# A minibinder against an Acinetobacter Mor family protein

The target was a Mor transcription activator family protein from Acinetobacter, or possibly one domain of it. The site combined an N-terminal loop with neighbouring helices, offering hydrophobic side chains bordered by charged ones.

Target sequence: MNDEFLDKLPETLKTMVRLTDLTTTLAIVQHYGGRDLKLPTTKMVNDRHELAHLIGFNNLKKICEYWNGDMIYIPYAREYAEYLRHEKIRLDSEKLHDDEVAKKYGISSRWVRELKRRWKQPKQQDGKNNDRQLDMFD

Starting binder, 89 residues in three helices: MLSPKTKEKLKRRALLIVHRLLEIYMRTTALKAKNGPAADAVVARPNAMANDIYRRLEAAPSAEDPEEAVKQVENSADEYERVLEEAEQ

In silico complex, binder last:
């Protein structure tokens, strides 16, 4: 069985990282987050393309070989930063008392307990995803 | 083999590392904006470290000891954050 620890990440981003690298992918997320990105075909791609200026021509070629002329959705960078903050709180809540978590993150103990209540709900645990594309390898 | 509980915890730890790398990337981008033409030296090492951390994290499920692999990646991310804090003054 092939286990994957990153199965909750969007497949588009994981694919883009494999084709290029993480920082190239994050540059695209920063510039195009929340939009559909139209990729040139392999016949039309060139070093004057806007994306070639952003990520380099070689990386653009690799992406276009995979998504030849496709339109792909790029998620928001801000969405991932907010998610990160909540996951940090979730992990610390397993090890620290609510008051300690509240102090660490500059929030009220009441809000820590409210977040913990939300995480105990199965729908809340799954609720931020595209679902069928995120039915995840297991 | 990992138990389902341990595997789920490792998945959450791995996801957290990726979101830490996003935050690190945003901070290096801000440093690049502030430092102007000299920025390449400021961001080259952080970018290389972030790319390395991500690939090690991708490989972690296949490691001989996946929990230790994730722990080592977390330690690398911690070290990188300390370096970045110093650069930010």
């Amino acid at each position: 069985m092939n286990d994957e620890f990153l199965d909750k990440l969007p497949e588009t981003l994981k694919t883009m990282v494999r084709l290029t690298d993480l920082t190239t992918t994050l540059a695209i997320v920063q510039h195009y987050g929340g939009r559909d990105l139209k990729l040139p075909t392999t016949k039309m791609v060139n070093d004057r393309h806007e994306l070639a200026h952003l990520i380099g021509f070689n990386n653009l070629k690799k992406i276009c070989e995979y998504w030849n002329g496709d339109m792909i959705y790029i998620p928001y960078a801000r969405e991932y930063a907010e998610y990160l903050r909540h996951e940090k709180i979730r992990l610390d809540s397993e090890k620290l008392h609510d008051d300690e978590v509240a102090k660490k993150y500059g929030i009220s103990s009441r809000w820590v307990r409210e977040l913990k209540r939300r995480w105990k709900q199965p729908k809340q645990q799954d609720g931020k995803n595209n679902d069928r594309q995120l039915d995840m390898f297991d | 083999m990992l138990s389902p509980k341990t595997k789920e915890k490792l998945k959450r730890r791995a996801l957290l590392i990726v979101h830490r790398l996003l935050e690190i990337y945003m901070r290096t981008t801000a440093l690049k904006a502030k430092n102007g033409p000299a920025a390449d030296a400021v961001v080259a090492r952080p970018n290389a470290m972030a790319n390395d951390i991500y690939r090690r994290l991708e490989a972690a499920p296949s490691a001989e000891d996946p929990e230790e692999a994730v722990k080592q990646v977390e330690n690398s991310a911690d070290e990188y954050e300390r370096v970045l804090e110093e650069a930010e003054q």

None of these binders was made or assayed, and all structures and outcomes are computed. Each mutant was compared with the reference, the best design up to that point. Swaps always refer to the binder.

## The long face of helix 1

The first mutant was K11R/R20Q/R55K. Binder K11 had packed against target F5 and paired with target D7, R20 had grazed target L84, and R55 had hydrogen-bonded to the backbone of target T20. The swaps were expected to lower affinity sharply. No reliable complex emerged, and the contacts did not explain why such mild changes cost so much.

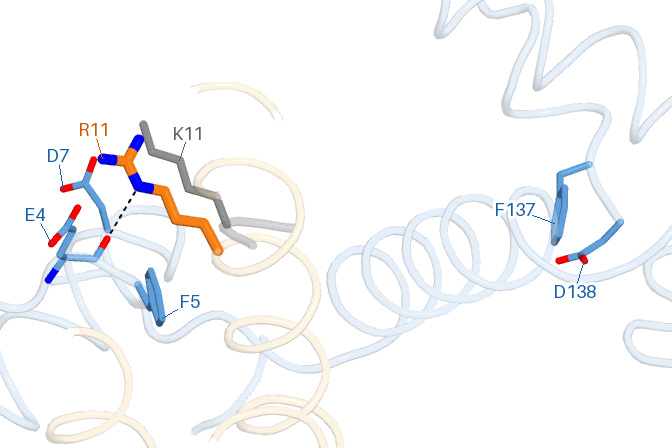
K11R near target E4, F5 and D7, with the old side chain gray, the new one orange and target residues blue. The close-ups each come from a single predicted structure, whose polar contacts are dashed; only those that persist from model to model count as bonds in the text.

In V18F/Y25H, the valine had touched target L9, and the tyrosine target T23, L26 and A27. In silico, the pair raised affinity, and it became the reference. Binder F18 reached target L9, L22 and L26, while H25 kept target L26 and A27 and hydrogen-bonded to Q30. Fuller hydrophobic packing and the new polar contact could each have helped.

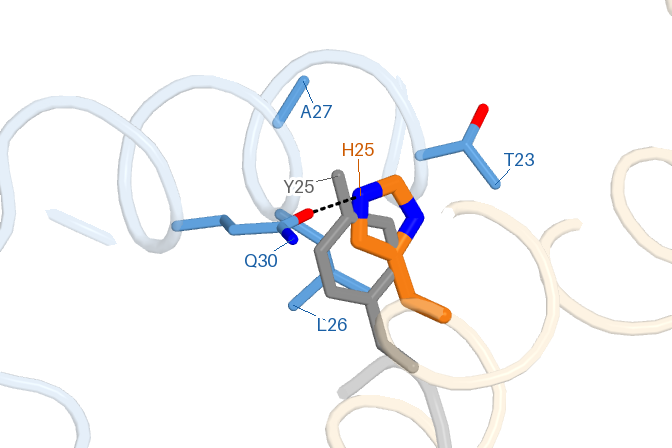
Y25H beside target T23, L26, A27 and Q30.

## The rim and the target's N-terminal loop

E8N/T29V/A60K altered a salt bridge to target K8, a hydrogen bond to target Q30 and a contact with target F5, respectively. This mutant was predicted to bind far less avidly than the reference, and had no dependable pose. Valine lacks threonine's hydroxyl and asparagine lacks glutamate's charge, so two polar links were probably compromised.

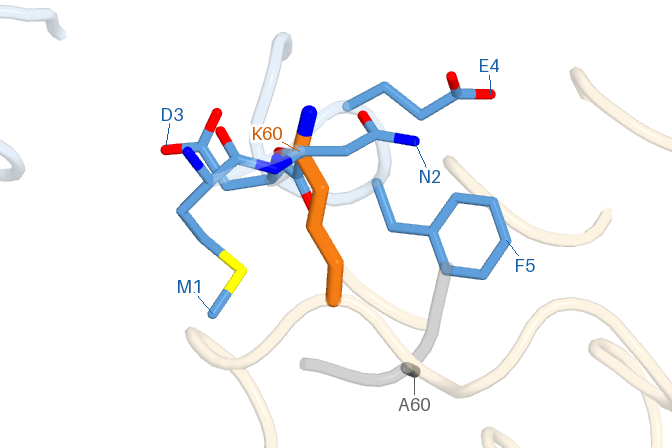
A60K overlaid on the reference pose, near target residues M1 to F5.

K7F/K11P replaced lysines that had formed salt bridges with target E4 and D7. The modelled binder plausibly bound much worse, and could not be placed with confidence. Both charges facing the acidic loop were gone, and proline may also have disrupted helix 1.

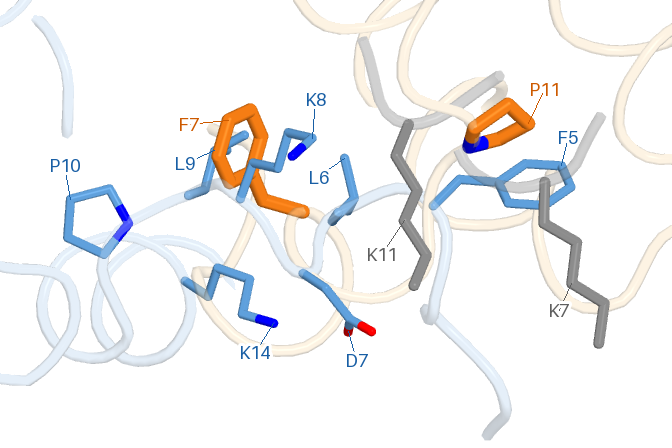
K7F/K11P overlaid on the reference pose, near target F5, D7 and K8.

H25I/P66I changed the histidine bonded to target Q30 and a helix 3 proline resting on target F5. The predicted result was a large setback, with no trustworthy docking. Isoleucine could not supply that hydrogen bond, though losing the proline may have mattered as much.

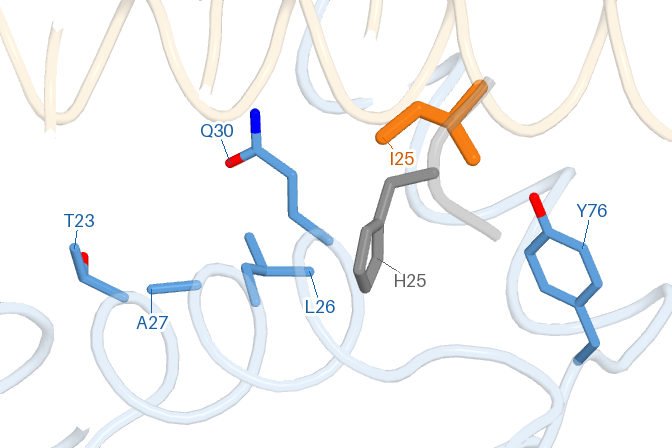
H25I beside target L26, A27 and Q30.

## The middle of helix 1

E8A/R12L/F18E came next. Binder E8 had paired with target K8; R12 had paired with target E87 and E94 while lying near the positive K8 and R90; F18 had packed against target L9, L22 and L26. Under these swaps, the computed interface became far weaker and its geometry uncertain. Burying glutamate among leucines was a likely cost.

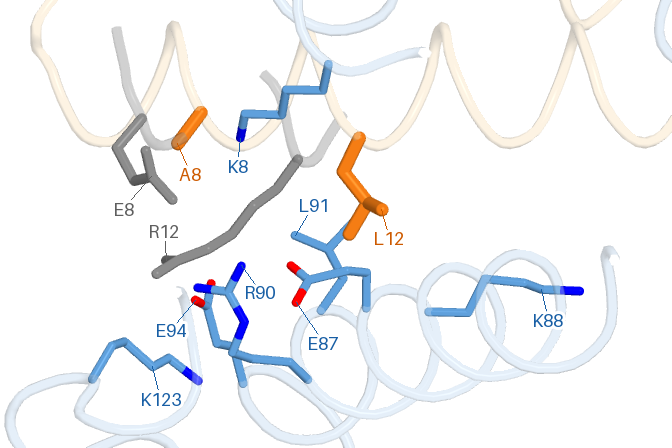
R12L and E8A near target K8, E87, R90 and E94.

In L15V/L57H, binder L15 had contacted target K8, L9, Y83 and L84, and L57 had contacted target L6. The pair was expected to reduce affinity greatly, and gave no credible complex. Histidine may have been too polar beside target L6, but its effect was not isolated.

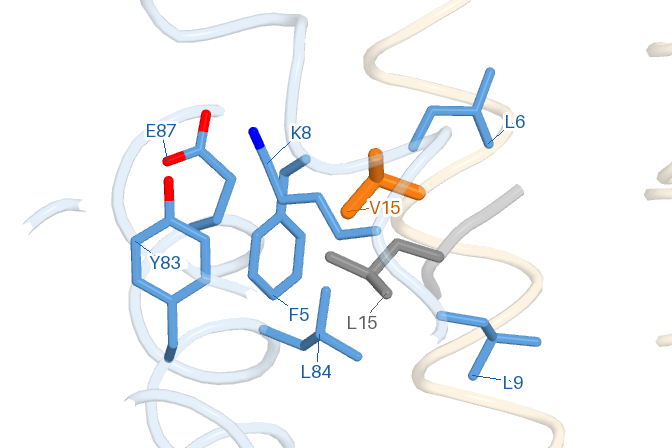
L15V near target K8, L9, Y83 and L84.

L15A/N47D/S62D changed the same L15, along with N47, which had touched target T23, and S62, which had brushed target N2. In silico, affinity hardly moved, and the reference stayed. Binder A15 made only faint contacts, D47 kept target T23, and D62 hydrogen-bonded to the backbone of target N2. Unless that bond compensated, bulk at position 15 seemed dispensable, casting more suspicion on the earlier L57H.

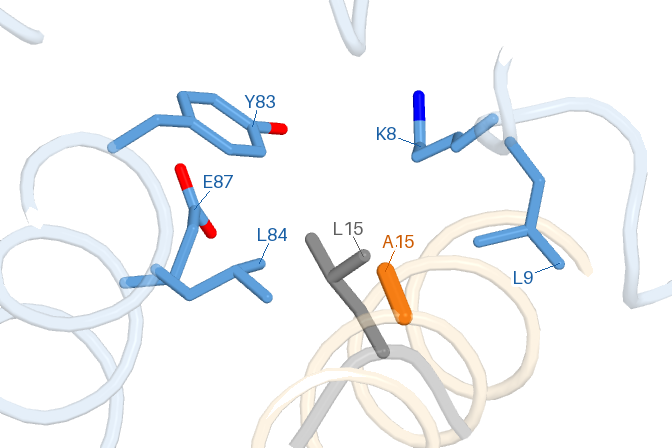
L15A near target K8, L9, Y83 and L84.

E8K/K11L/L16F replaced the salt-bridge partners of target K8 and D7, plus a leucine lying against target K88. The mutant was predicted to bind much less avidly, with no well-defined pose. Two ion pairs were removed, and the new lysine probably repelled target K8.

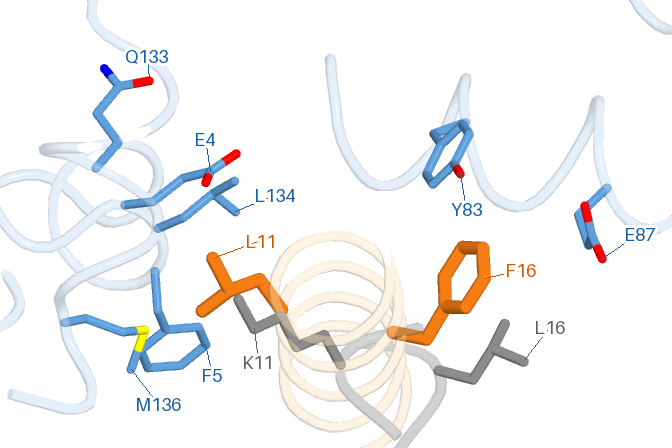
K11L and L16F near target E4, F5, Y83 and E87.

In R12D/H19L/A77V, the arginine had sat among target K8, E87, R90 and E94, the histidine had touched target A81 and L84, and the alanine had no steady target contact. The modelled binder plausibly bound better, and all three swaps were carried forward.

Binder D12 gave up the arginine's salt bridges but paired with target K8, turning a repulsion into an attraction. Binder L19 packed against target Y80, M136 and F137, F18 also reached target F137, and V77 stayed off the interface. An enlarged hydrophobic cluster may have helped, though no swap was tested alone.

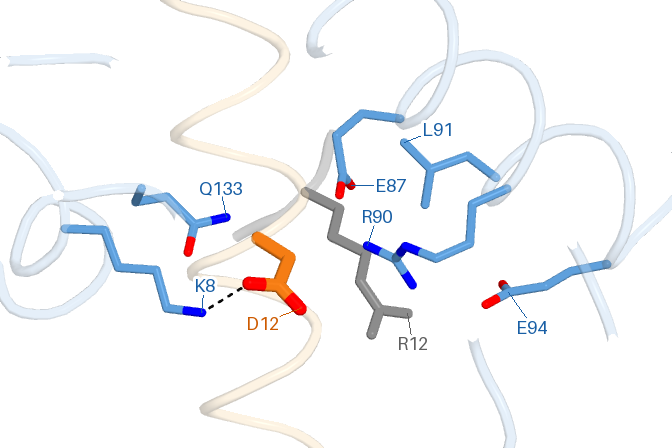
R12D near target K8, E87, R90 and E94.

D12Q/R20Y changed the aspartate paired with target K8 and an arginine that had only skimmed target L84. The prediction was a neutral change, and the reference was kept. Binder Q12 still touched target K8 and Y20 packed against target L84 and K88, while H25 lost target A27 and Q30. Either gains offset losses, or the salt bridge and the Q30 bond were not essential.

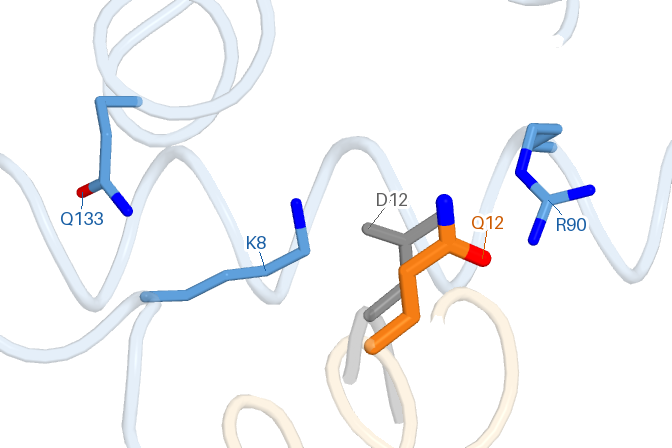
D12Q near target K8, R90 and Q133.

D12Y/A60L again replaced the partner of target K8, together with the alanine against target F5. Under this pair, the computed interface became weaker. Binder Y12 and L60 kept those neighbours, but the salt bridge disappeared, A14 lost target F5, and F18 lost target F137. Since glutamine had been tolerated at 12, added bulk seemed a likelier cause than lost charge.

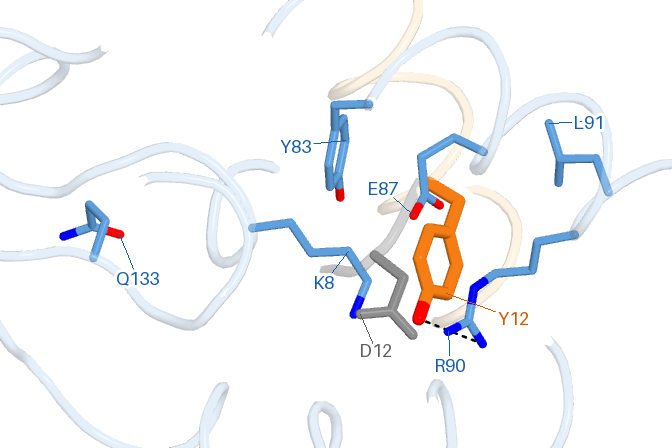
D12Y near target K8, Y83, E87 and R90.

## Hydrophobic patches and their edges

Y54I/P66W changed a helix 2 tyrosine spanning target L6, V17 and L22, and the proline on target F5. These swaps were expected to lower affinity severely, and left the binding mode unresolved. Isoleucine may have lacked the ring's reach, or tryptophan may have crowded target F5.

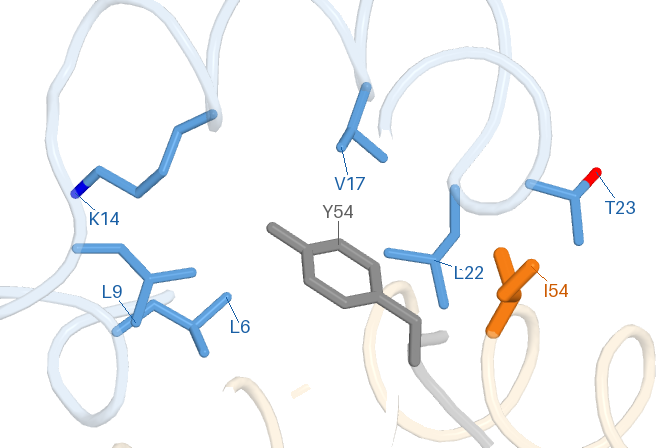
Y54I overlaid on the reference pose, near target L6, V17 and L22.

In K7L/F18S/E23M, binder K7 and E23 had paired with target E4 and K88, and F18 had lain among target L9, L13, L22, L26 and F137. In silico, affinity fell steeply, and no convincing pose remained. Serine probably left the hydrophobic patch unfilled, on top of two lost salt bridges.

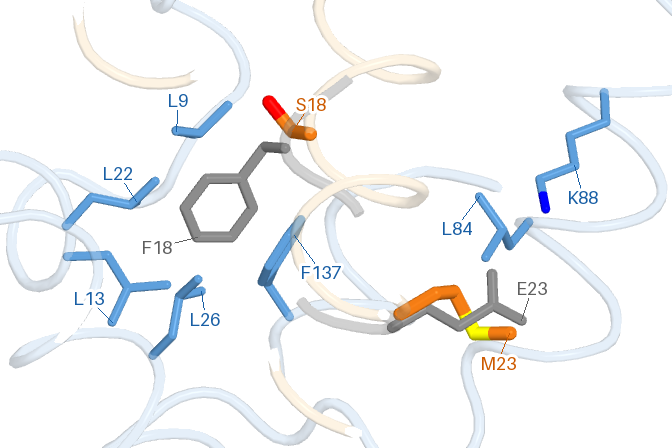
F18S and E23M overlaid on the reference pose, near target L9, L22, L26, K88 and F137.

D12M/F18R/P61Y replaced the aspartate facing target K8, the same phenylalanine, and a proline lying along target N2 to F5. The mutant was predicted to bind far less avidly, and its placement was unreliable. Arginine among leucines was one likely penalty, and disturbed packing against the loop another.

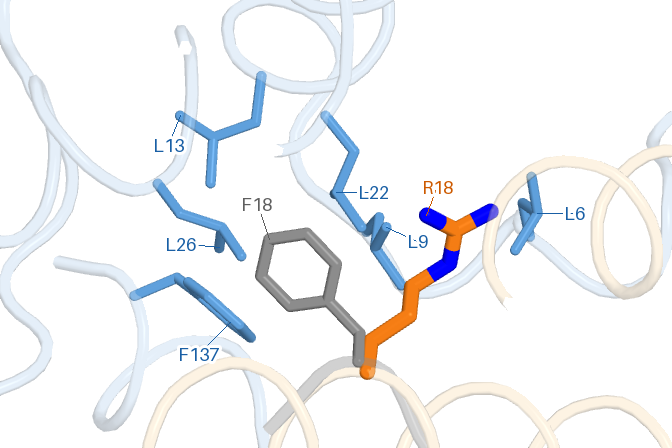
F18R overlaid on the reference pose, near target L9, L13, L22, L26 and F137.

L10M/P66I changed two residues that had both rested on target F5. The modelled binder plausibly bound much worse, with no secure pose. Every mutant lacking P66 had fared this way, suggesting that the proline shaped the surface around target F5, although each carried a second swap.

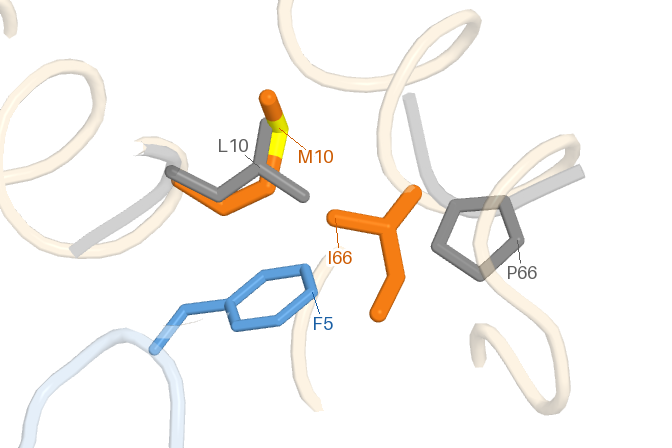
P66I and L10M overlaid on the reference pose, around target F5.

In L15Y/E23I, the leucine had touched target K8, L9, Q133 and F137, and the glutamate had contacted target L84 and paired with K88. The predicted change was neutral, so neither swap was kept. Binder Y15 packed against target K8, L9 and L134, while I23 made no steady contact. Position 15 again looked permissive, and the bridge to target K88 expendable.

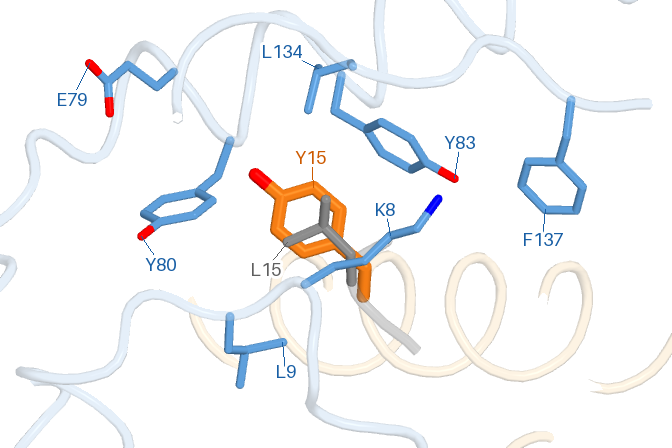
L15Y near target K8, L9 and L134.

E8L/D12F/F18Y replaced both acidic partners of target K8 and the ring among the target's leucines. Under these swaps, the computed interface became much weaker, with no reliable arrangement. Leaving target K8 unpaired and burying a hydroxyl were both possible causes.

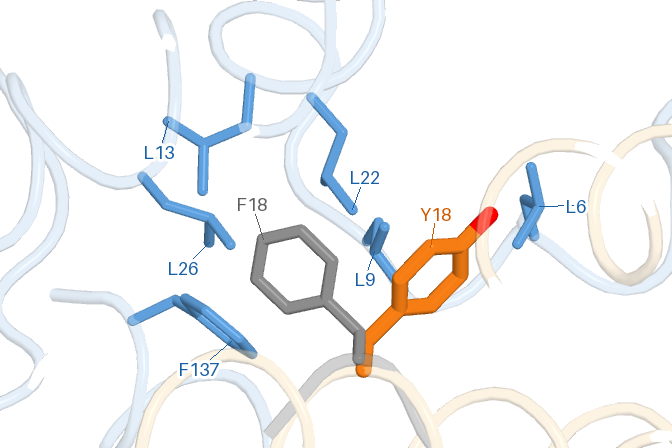
F18Y overlaid on the reference pose, near target L9, L13, L22, L26 and F137.

## The whole interface

The best design carried R12D/V18F/H19L/Y25H/A77V. It was predicted to bind far better than the start, with a confidently modelled interface.

Final binder: MLSPKTKEKLKDRALLIFLRLLEIHMRTTALKAKNGPAADAVVARPNAMANDIYRRLEAAPSAEDPEEAVKQVENSVDEYERVLEEAEQ

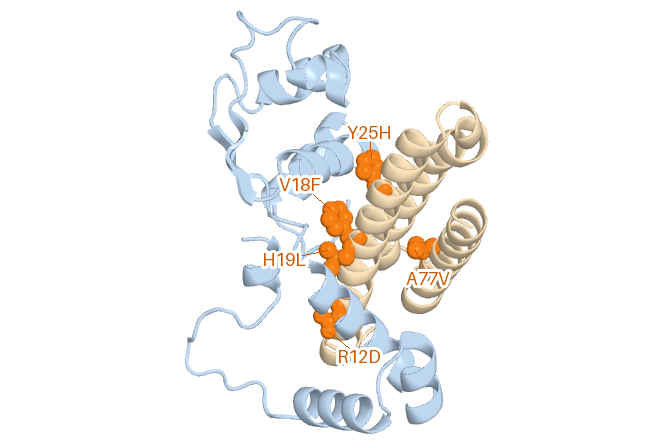
The final complex, with the target pale blue, the binder pale orange and side chains differing from the start as orange spheres.

The predictions favored a hydrophobic centre: binder F18 against target L9, L13, L22, L26 and F137, binder L19 against target Y80, M136 and F137, and binder Y54 and L57 against target L6. They also favored keeping binder L10, A60, P61 and P66 around target F5.

At the rim, the preferred pattern was lysines at binder 7 and 11 facing target E4 and D7, glutamate at 8 and aspartate or glutamine at 12 facing target K8, and histidine at 25 and threonine at 29 facing target Q30. Binder positions 15 and 23 appeared more forgiving.

The predictions argued against polar or charged side chains at binder 18, larger residues at 60, replacing the prolines beside target F5, and stripping charges that faced the N-terminal loop. Because every mutant combined swaps, these preferences remained inferences.